The target is a bacterial GCN5-related N-acetyltransferase.

Target sequence: MNLFCHKDSNLEITGFMGIADNNLEMLFINPESRGKGIGKELLMYGIEQQKVKRVDVNEQNAQAVGFYKHMGFHIVNRSEFDGTGKPYPILHMELKC

Starting minibinder sequence: LLEYRVPMRLLDGVDATFVIRLERIAPTLFRLSVVATDKDGRESYMRMRVPFSSLTSPFGTVI

All structures and outcomes here are computed predictions, and none has been confirmed by experiment.

The first candidate changes binder Arg9 to Thr and Leu10 to Asp in strand 1. In the starting design, the initial reference, Arg9 grazes target Leu3, Phe4 and Cys5, and Leu10 rests on target Cys5 and Lys7. Set against the reference, the candidate is predicted to be an equivalent binder and is not kept. Thr9 makes backbone hydrogen bonds with target Leu3 and Cys5, and Asp10 forms a salt bridge with target Lys7. Losses elsewhere, including binder Ile20's contact with target Leu3, may offset these gains.

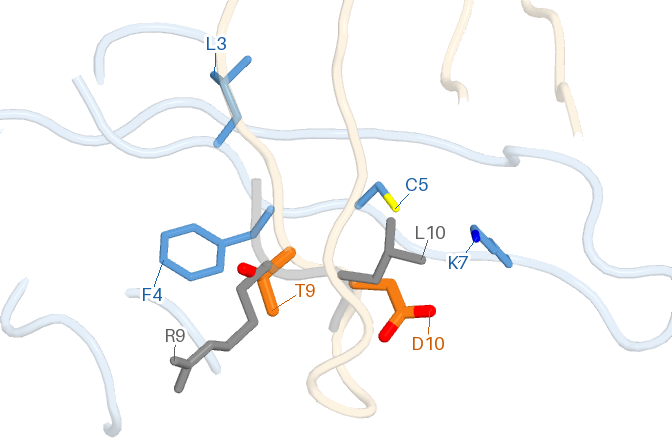
Arg9 to Thr and Leu10 to Asp, with old side chains gray, new ones orange, and target Leu3, Phe4, Cys5 and Lys7 blue. Only one of the repeated predictions is pictured each time, with dashes for its possible hydrogen bonds; the text goes by what most predictions agree on, which may be fewer bonds.

Binder Val34 to Glu, in strand 3, is paired with Thr56 to Trp, in the C-terminal loop. Val34 touches target Phe16, and Thr56 touches target Val57, Asn58 and Ile90. This candidate is modelled as a worse binder than the reference and is dropped. Its position on the target is too uncertain to read contacts from, though a charge beside a phenyl ring or a bulky indole in a threonine's place could each be costly.

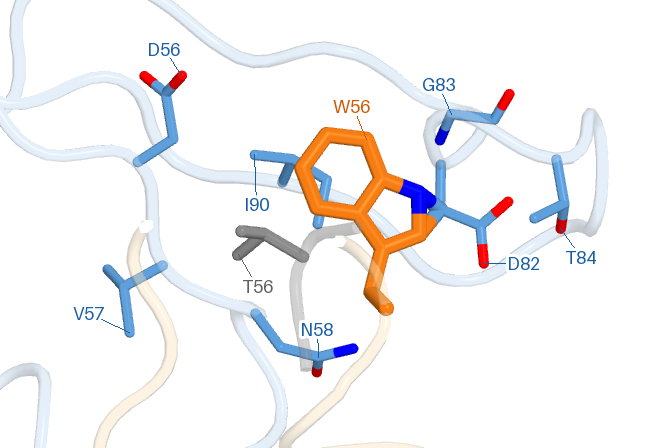
Thr56 to Trp, with target Val57, Asn58, Gly83 and Ile90.

Next, binder Met48 to Glu, in strand 4, accompanies Phe52 to Tyr, in the following loop. Met48 lies against target Phe28, Ile29 and Pro31, and Phe52 against target Tyr88. In the prediction the candidate behaves much like the reference, which stays. Glu48 keeps only the proline contact but adds a salt bridge with target Arg34, while Tyr52 hydrogen-bonds to target Asp82 and Thr84. New polar contacts seem to roughly balance lost hydrophobic ones.

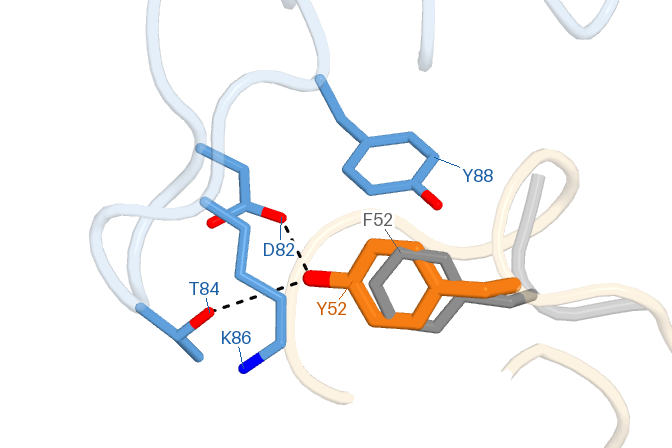
Phe52 to Tyr, with target Asp82, Thr84, Lys86 and Tyr88.

Binder Leu10 to Asp returns, now with Phe18 to Ala in strand 2. Leu10 contacts target Cys5 and Lys7, and Phe18 contacts target Leu3 and Cys5. The pair is expected to improve binding greatly, and this candidate becomes the reference. Asp10 forms its salt bridge with target Lys7, while Ala18 hardly reaches the target. Binder Pro7 gains a backbone hydrogen bond with target Leu3, and binder Met8 trades target Phe4 for Cys5 and Phe16. Removing the ring may let strand 1 settle against the target, but neither mutation is tested alone.

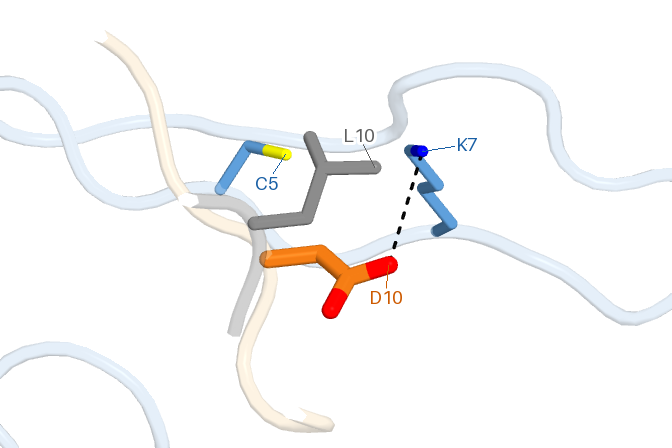
Leu10 to Asp, with target Cys5 and Lys7.

Two binder loop mutations follow, Leu11 to Trp and Thr61 to Phe. Leu11 pairs its backbone with target Cys5 and leans on the target's helical Glu41, Leu42 and Tyr45. Thr61 touches target Ala64 and hydrogen-bonds to target Asn61 and Tyr68. Should both be adopted, the target is predicted to be held far more weakly, so the reference stands. Trp11 keeps the old contacts and adds target His6, but Phe61 shifts to target Glu25 and Leu27. Binder Gly60 and Val62 lose backbone bonds to target Leu27 and Ile29, suggesting that added bulk displaces the binder's tail.

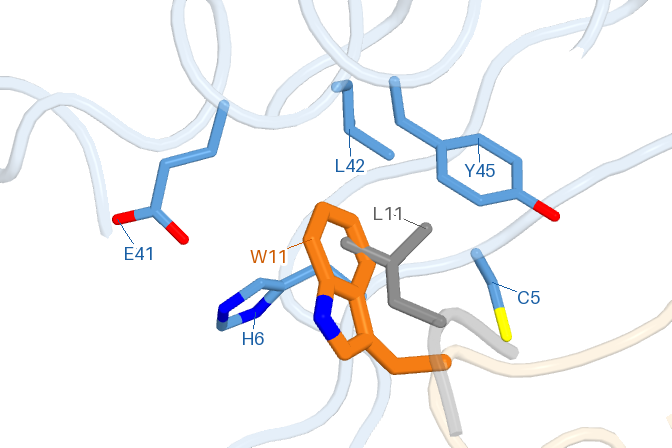
Leu11 to Trp, with target Cys5, His6, Glu41, Leu42 and Tyr45.

Another candidate combines binder Ser57 to Leu with Thr61 to Lys. Ser57 only brushes target Thr84, while Thr61 engages target Asn61, Ala64 and Tyr68. With these mutations, binding is expected to stay level with the reference, and neither is kept. Leu57 makes a backbone hydrogen bond with target Gly83. Lys61 leaves target Tyr68 and hydrogen-bonds to the backbone of target Leu24, Glu25 and Asp56, so its flexible side chain may replace what it gives up.

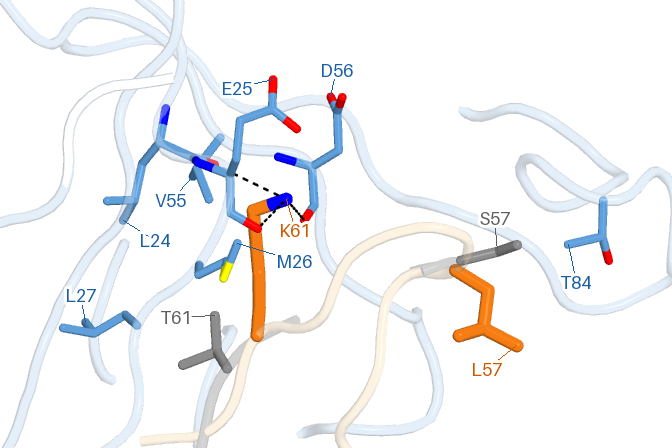
Thr61 to Lys and Ser57 to Leu, with target Leu24, Glu25, Asp56 and Thr84.

Binder Met48 to Trp comes with Ser53 to Met. Met48 covers target Phe28, Ile29 and Pro31, and loop residue Ser53 sits at the edge of target Asn58, Gln60 and Asn61. Compared with the reference, the candidate is predicted to be a much weaker binder and is dropped. Trp48 adds target Asn30 and Met53 meets target Gln60, yet binder Pro7, Ile20 and Met46 lose contacts with target Leu3, Met26 and Phe28, respectively. The larger side chains may gain locally while disturbing the wider fit.

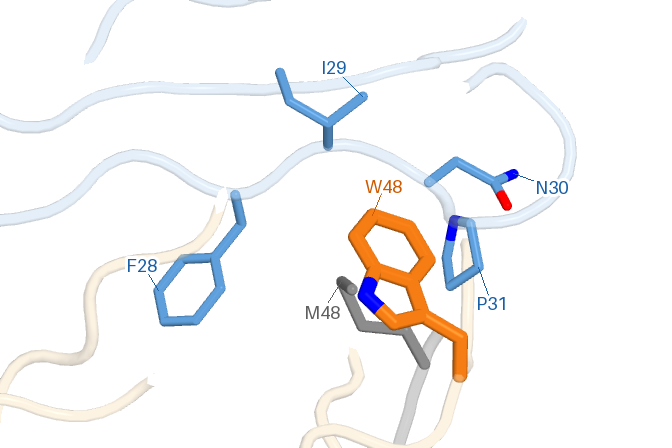
Met48 to Trp, with target Phe28, Ile29, Asn30 and Pro31.

In binder strand 1, Arg9 to Lys is tried with Asp10 to Glu. Arg9 pairs its backbone with target Leu3 and Cys5 and touches target Phe4, and Asp10 bridges to target Lys7. The candidate is computed to be a far worse binder than the reference, which remains. Both new residues retain those interactions, so the contacts explain little of so large a drop. Glutamate's extra length may fit poorly, and binder Arg24 now approaches the like-charged target Lys86.

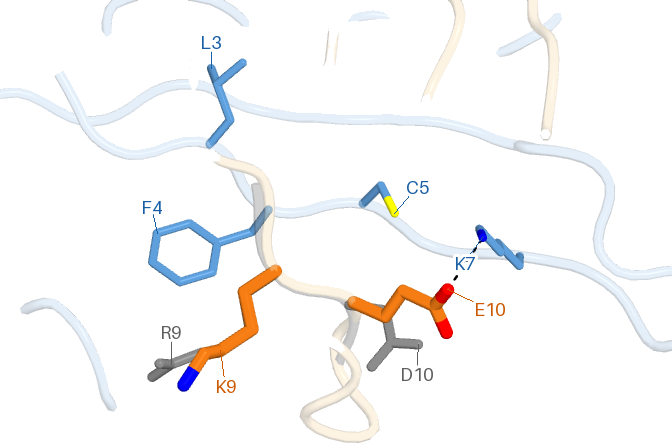
Arg9 to Lys and Asp10 to Glu, with target Leu3, Phe4, Cys5 and Lys7.

Binder Tyr45 to Phe, in strand 4, is combined with Ser57 to Leu. Tyr45 skims target Glu12 and Ile13, as Ser57 does target Thr84. The modelled candidate behaves as a binder equivalent to the reference and is not carried forward. Phe45 remains peripheral, and Leu57 finds no lasting partner this time. Probably neither original side chain contributes much that could be lost.

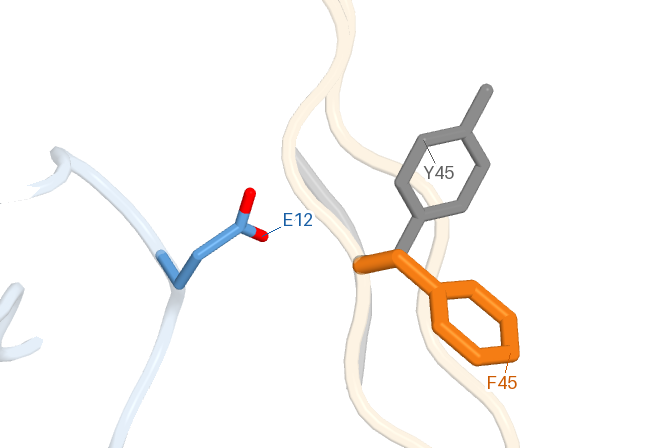
Tyr45 to Phe, with target Glu12.

The next pair is binder Leu11 to Arg and Leu55 to Ala. Leu11 contacts target Cys5, Glu41, Leu42 and Tyr45, and the backbone of loop residue Leu55 bonds to target Asn58. These mutations are expected to leave binding as is, and the reference is unchanged. Arg11 exchanges the leucine's contacts for a salt bridge with target Glu41, while Ala55 only grazes target Asn58. The salt bridge and a new backbone bond between binder Tyr45 and target Ile13 may compensate.

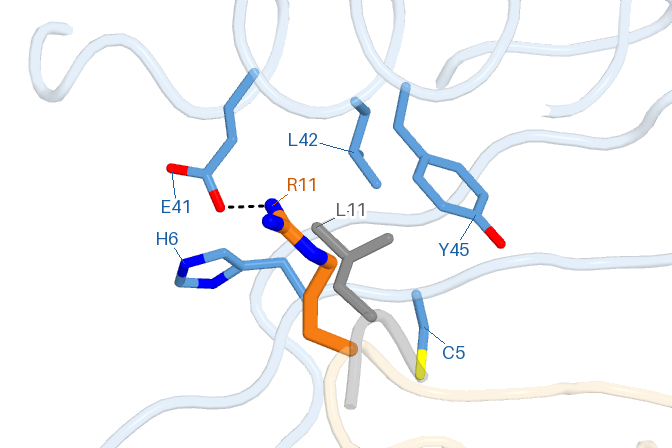
Leu11 to Arg, with target Cys5, Glu41, Leu42 and Tyr45.

Binder Leu32 to Met, in strand 3, is joined by Ser54 to Gln, in the C-terminal loop. Leu32 sits against target Phe16 and Phe28, and Ser54 scarcely reaches target Asn61. If both are adopted, the target is expected to be held more weakly, so they are set aside. Met32 touches the same rings and Gln54 rests on target Asn61, but binder Pro7 and Ile20 lose their contacts with target Leu3 and Met26. Branched leucine may suit the aromatic patch better than flexible methionine, though the contacts do not single out either mutation.

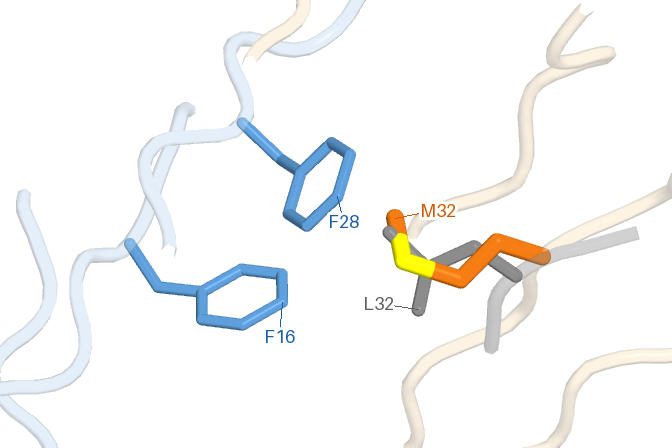
Leu32 to Met, with target Phe16 and Phe28.

Binder Arg42 to Tyr, in strand 4, is tested with Val62 to Trp, in the tail. Arg42 hydrogen-bonds to the backbone of target Asn10 and touches target Leu11. Val62 pairs its backbone with target Leu27 and Ile29 and touches target Phe28. Set against the reference, this is a predicted equivalent binder, and it is not kept. Tyr42 largely lets go of the target, while Trp62 preserves the valine's contacts. Position 62 may tolerate bulk because it works mainly through its backbone.

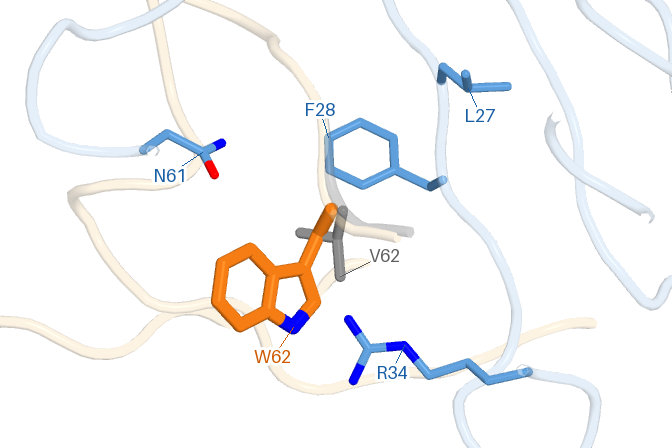
Val62 to Trp, with target Leu27, Phe28, Arg34 and Asn61.

Another candidate changes binder Val6 to Gly, in strand 1, and Tyr45 to Arg. Val6 rests on target Leu3, and Tyr45 lies loosely beside target Glu12 and Ile13. The candidate is modelled as a better binder than the reference and replaces it. Gly6 has no stable contact, but binder Tyr4 now covers target Leu3 and hydrogen-bonds to the backbone of target Met1. Arg45 bonds through its own backbone to target Glu12 and Ile13. These gains apparently outweigh backbone bonds lost at binder Pro7 and Gly60, though each mutation's share is unknown.

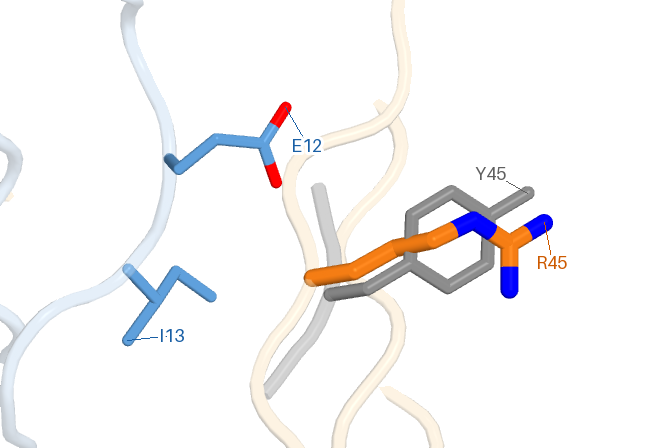
Tyr45 to Arg, with target Glu12 and Ile13.

Binder Phe52 to Glu and Ser53 to Asn alter adjacent loop positions. Phe52 leans on target Tyr88, and Ser53 makes only glancing contact with target Asn58, Gln60 and Asn61. In the prediction this candidate behaves as an improved binder, and it becomes the reference. Glu52 forms a salt bridge with target Lys86 and hydrogen-bonds to target Tyr88. Asn53 touches target Gln60 and Tyr88, and its backbone bonds to target Asn58. Together they seem to complement this polar surface, and binder Gly60 also regains its bond with target Leu27.

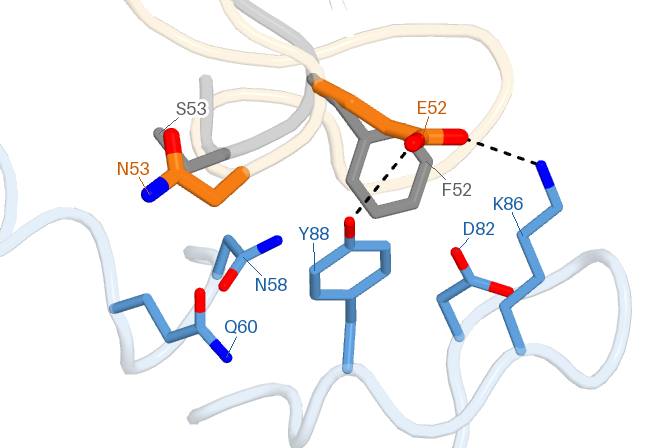
Ser53 to Asn and Phe52 to Glu, with target Asn58, Gln60, Lys86 and Tyr88.

Binder Leu11 to Phe is paired with Ile63 to Val, at the C terminus. Leu11 meets target Cys5, Glu41, Leu42 and Tyr45, and Ile63 nestles among target Leu27, Ile29 and Phe67. With both in place, binding is expected to stay level with the reference, which is retained. Phe11 loses the backbone bond to target Cys5 but keeps the helix contacts and adds target His6. Val63 reaches the same hydrophobic partners as isoleucine, so both replacements probably do much the same job as before.

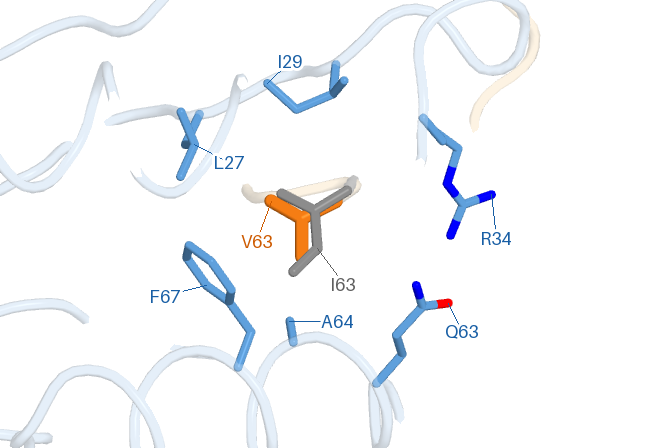
Ile63 to Val, with target Leu27, Ile29, Arg34, Gln63 and Phe67.

Binder Arg9 to Lys reappears, here with Thr61 to Ala. Arg9 runs along target Leu3, Phe4 and Cys5, and Thr61 engages target Asn61, Ala64 and Tyr68. The pair is expected to leave binding about the same and is not adopted. Lys9 reproduces the arginine's contacts. Ala61 makes only faint contact, and binder Gly60 and Val62 each lose a backbone bond, so those losses alone cannot explain the drop with Trp11 and Phe61. The tolerance of Lys9 here also points to Asp10 to Glu as the likelier cause when those two came together.

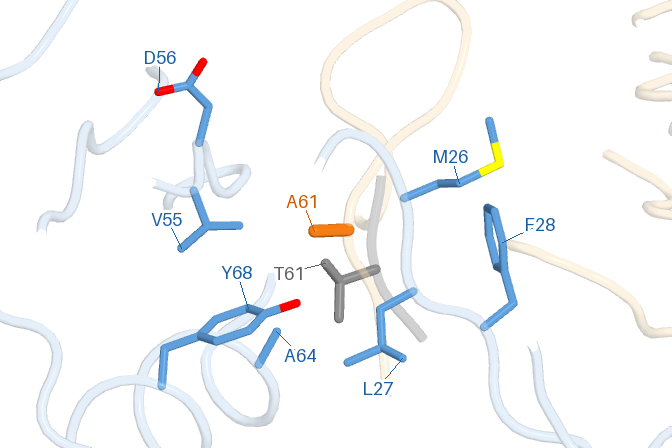
Thr61 to Ala, with target Leu27, Asp56, Ala64 and Tyr68.

Binder Arg42 to Met is combined with Leu55 to His. Arg42 contacts target Asn10 and Leu11, and the Leu55 backbone bonds to target Asn58. Should they be adopted, the target is predicted to be held more weakly, so the reference stays. Neither new residue keeps a consistent contact, and binder Asn53 and Thr61 lose backbone bonds to target Asn58 and Asn61. Since candidates with Tyr42 or Ala55 shed local contacts without a net cost, a wider disturbance of the loop by histidine is plausible.

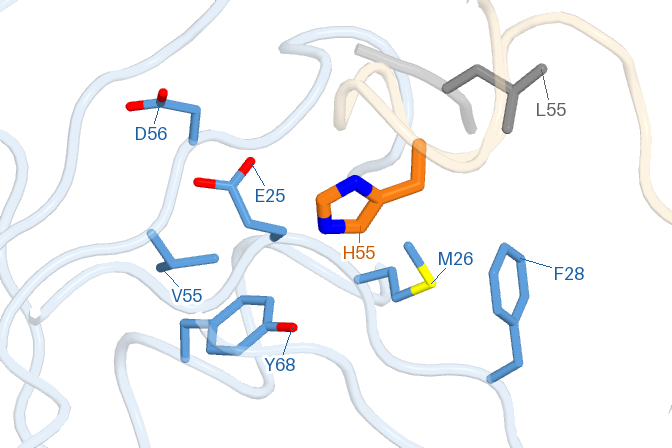
Leu55 to His, with target Glu25, Met26, Phe28, Asp56 and Tyr68.

Binder Asp10 to Gln comes with Gly60 to Val. Asp10 touches target Cys5 and forms the salt bridge with target Lys7, while Gly60 pairs its backbone with target Leu27. With these mutations, binding is expected to decrease relative to the reference, and neither is kept. Neutral Gln10 still touches the lysine but cannot form a salt bridge. Val60 loses the glycine's bond, and binder Val62 loses its own to target Ile29. The missing charge, a branched side chain constraining the tail, or both could be responsible.

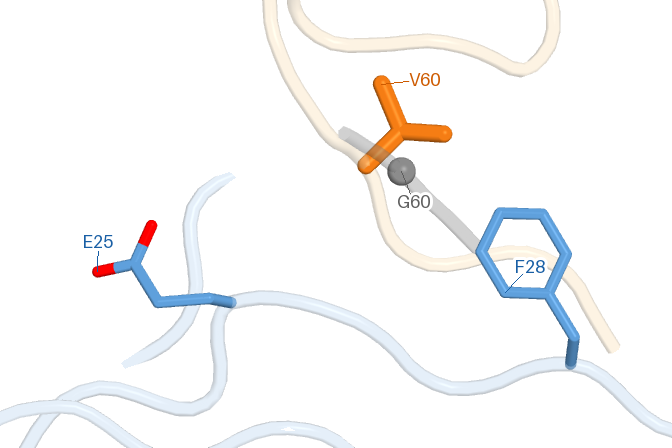
Gly60 to Val, with target Glu25 and Phe28.

The best design overall carries Val6 to Gly, Leu10 to Asp, Phe18 to Ala, Tyr45 to Arg, Phe52 to Glu and Ser53 to Asn. It is predicted to bind far better than the start, with a confidently modelled interface.

Its sequence: LLEYRGPMRDLDGVDATAVIRLERIAPTLFRLSVVATDKDGRESRMRMRVPENSLTSPFGTVI

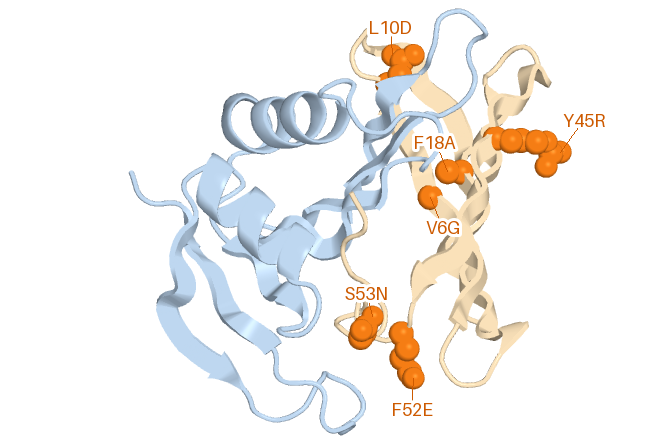
The whole final complex, with the target pale blue, the binder pale orange, and side chains that differ from the start as orange spheres.

The predictions favor a binder that combines backbone pairing with a hydrophobic center. Binder positions 9 and 11 pair along target Leu3 and Cys5, position 45 with target Ile13, and positions 60 and 62 with target Leu27 and Ile29. Medium-sized hydrophobic side chains at binder positions 8, 20, 32, 34, 46, 48 and 50 cover target Phe16 and Phe28. Around them, the favored binder has Asp10 facing target Lys7, Glu52 and Asn53 near target Lys86 and Tyr88, and small residues at positions 6, 18 and 60. Binder positions 57, 62 and 63 appear to tolerate the replacements tried.

Because the mutations come in pairs, what to avoid is an inference. The predictions disfavor binders carrying large aromatics at positions 48, 56 or 61, a longer or neutral replacement for Asp10, a charge at 34, methionine at 32, histidine at 55 or valine at 60. Extra contacts from a bigger side chain do not by themselves signal better predicted binding.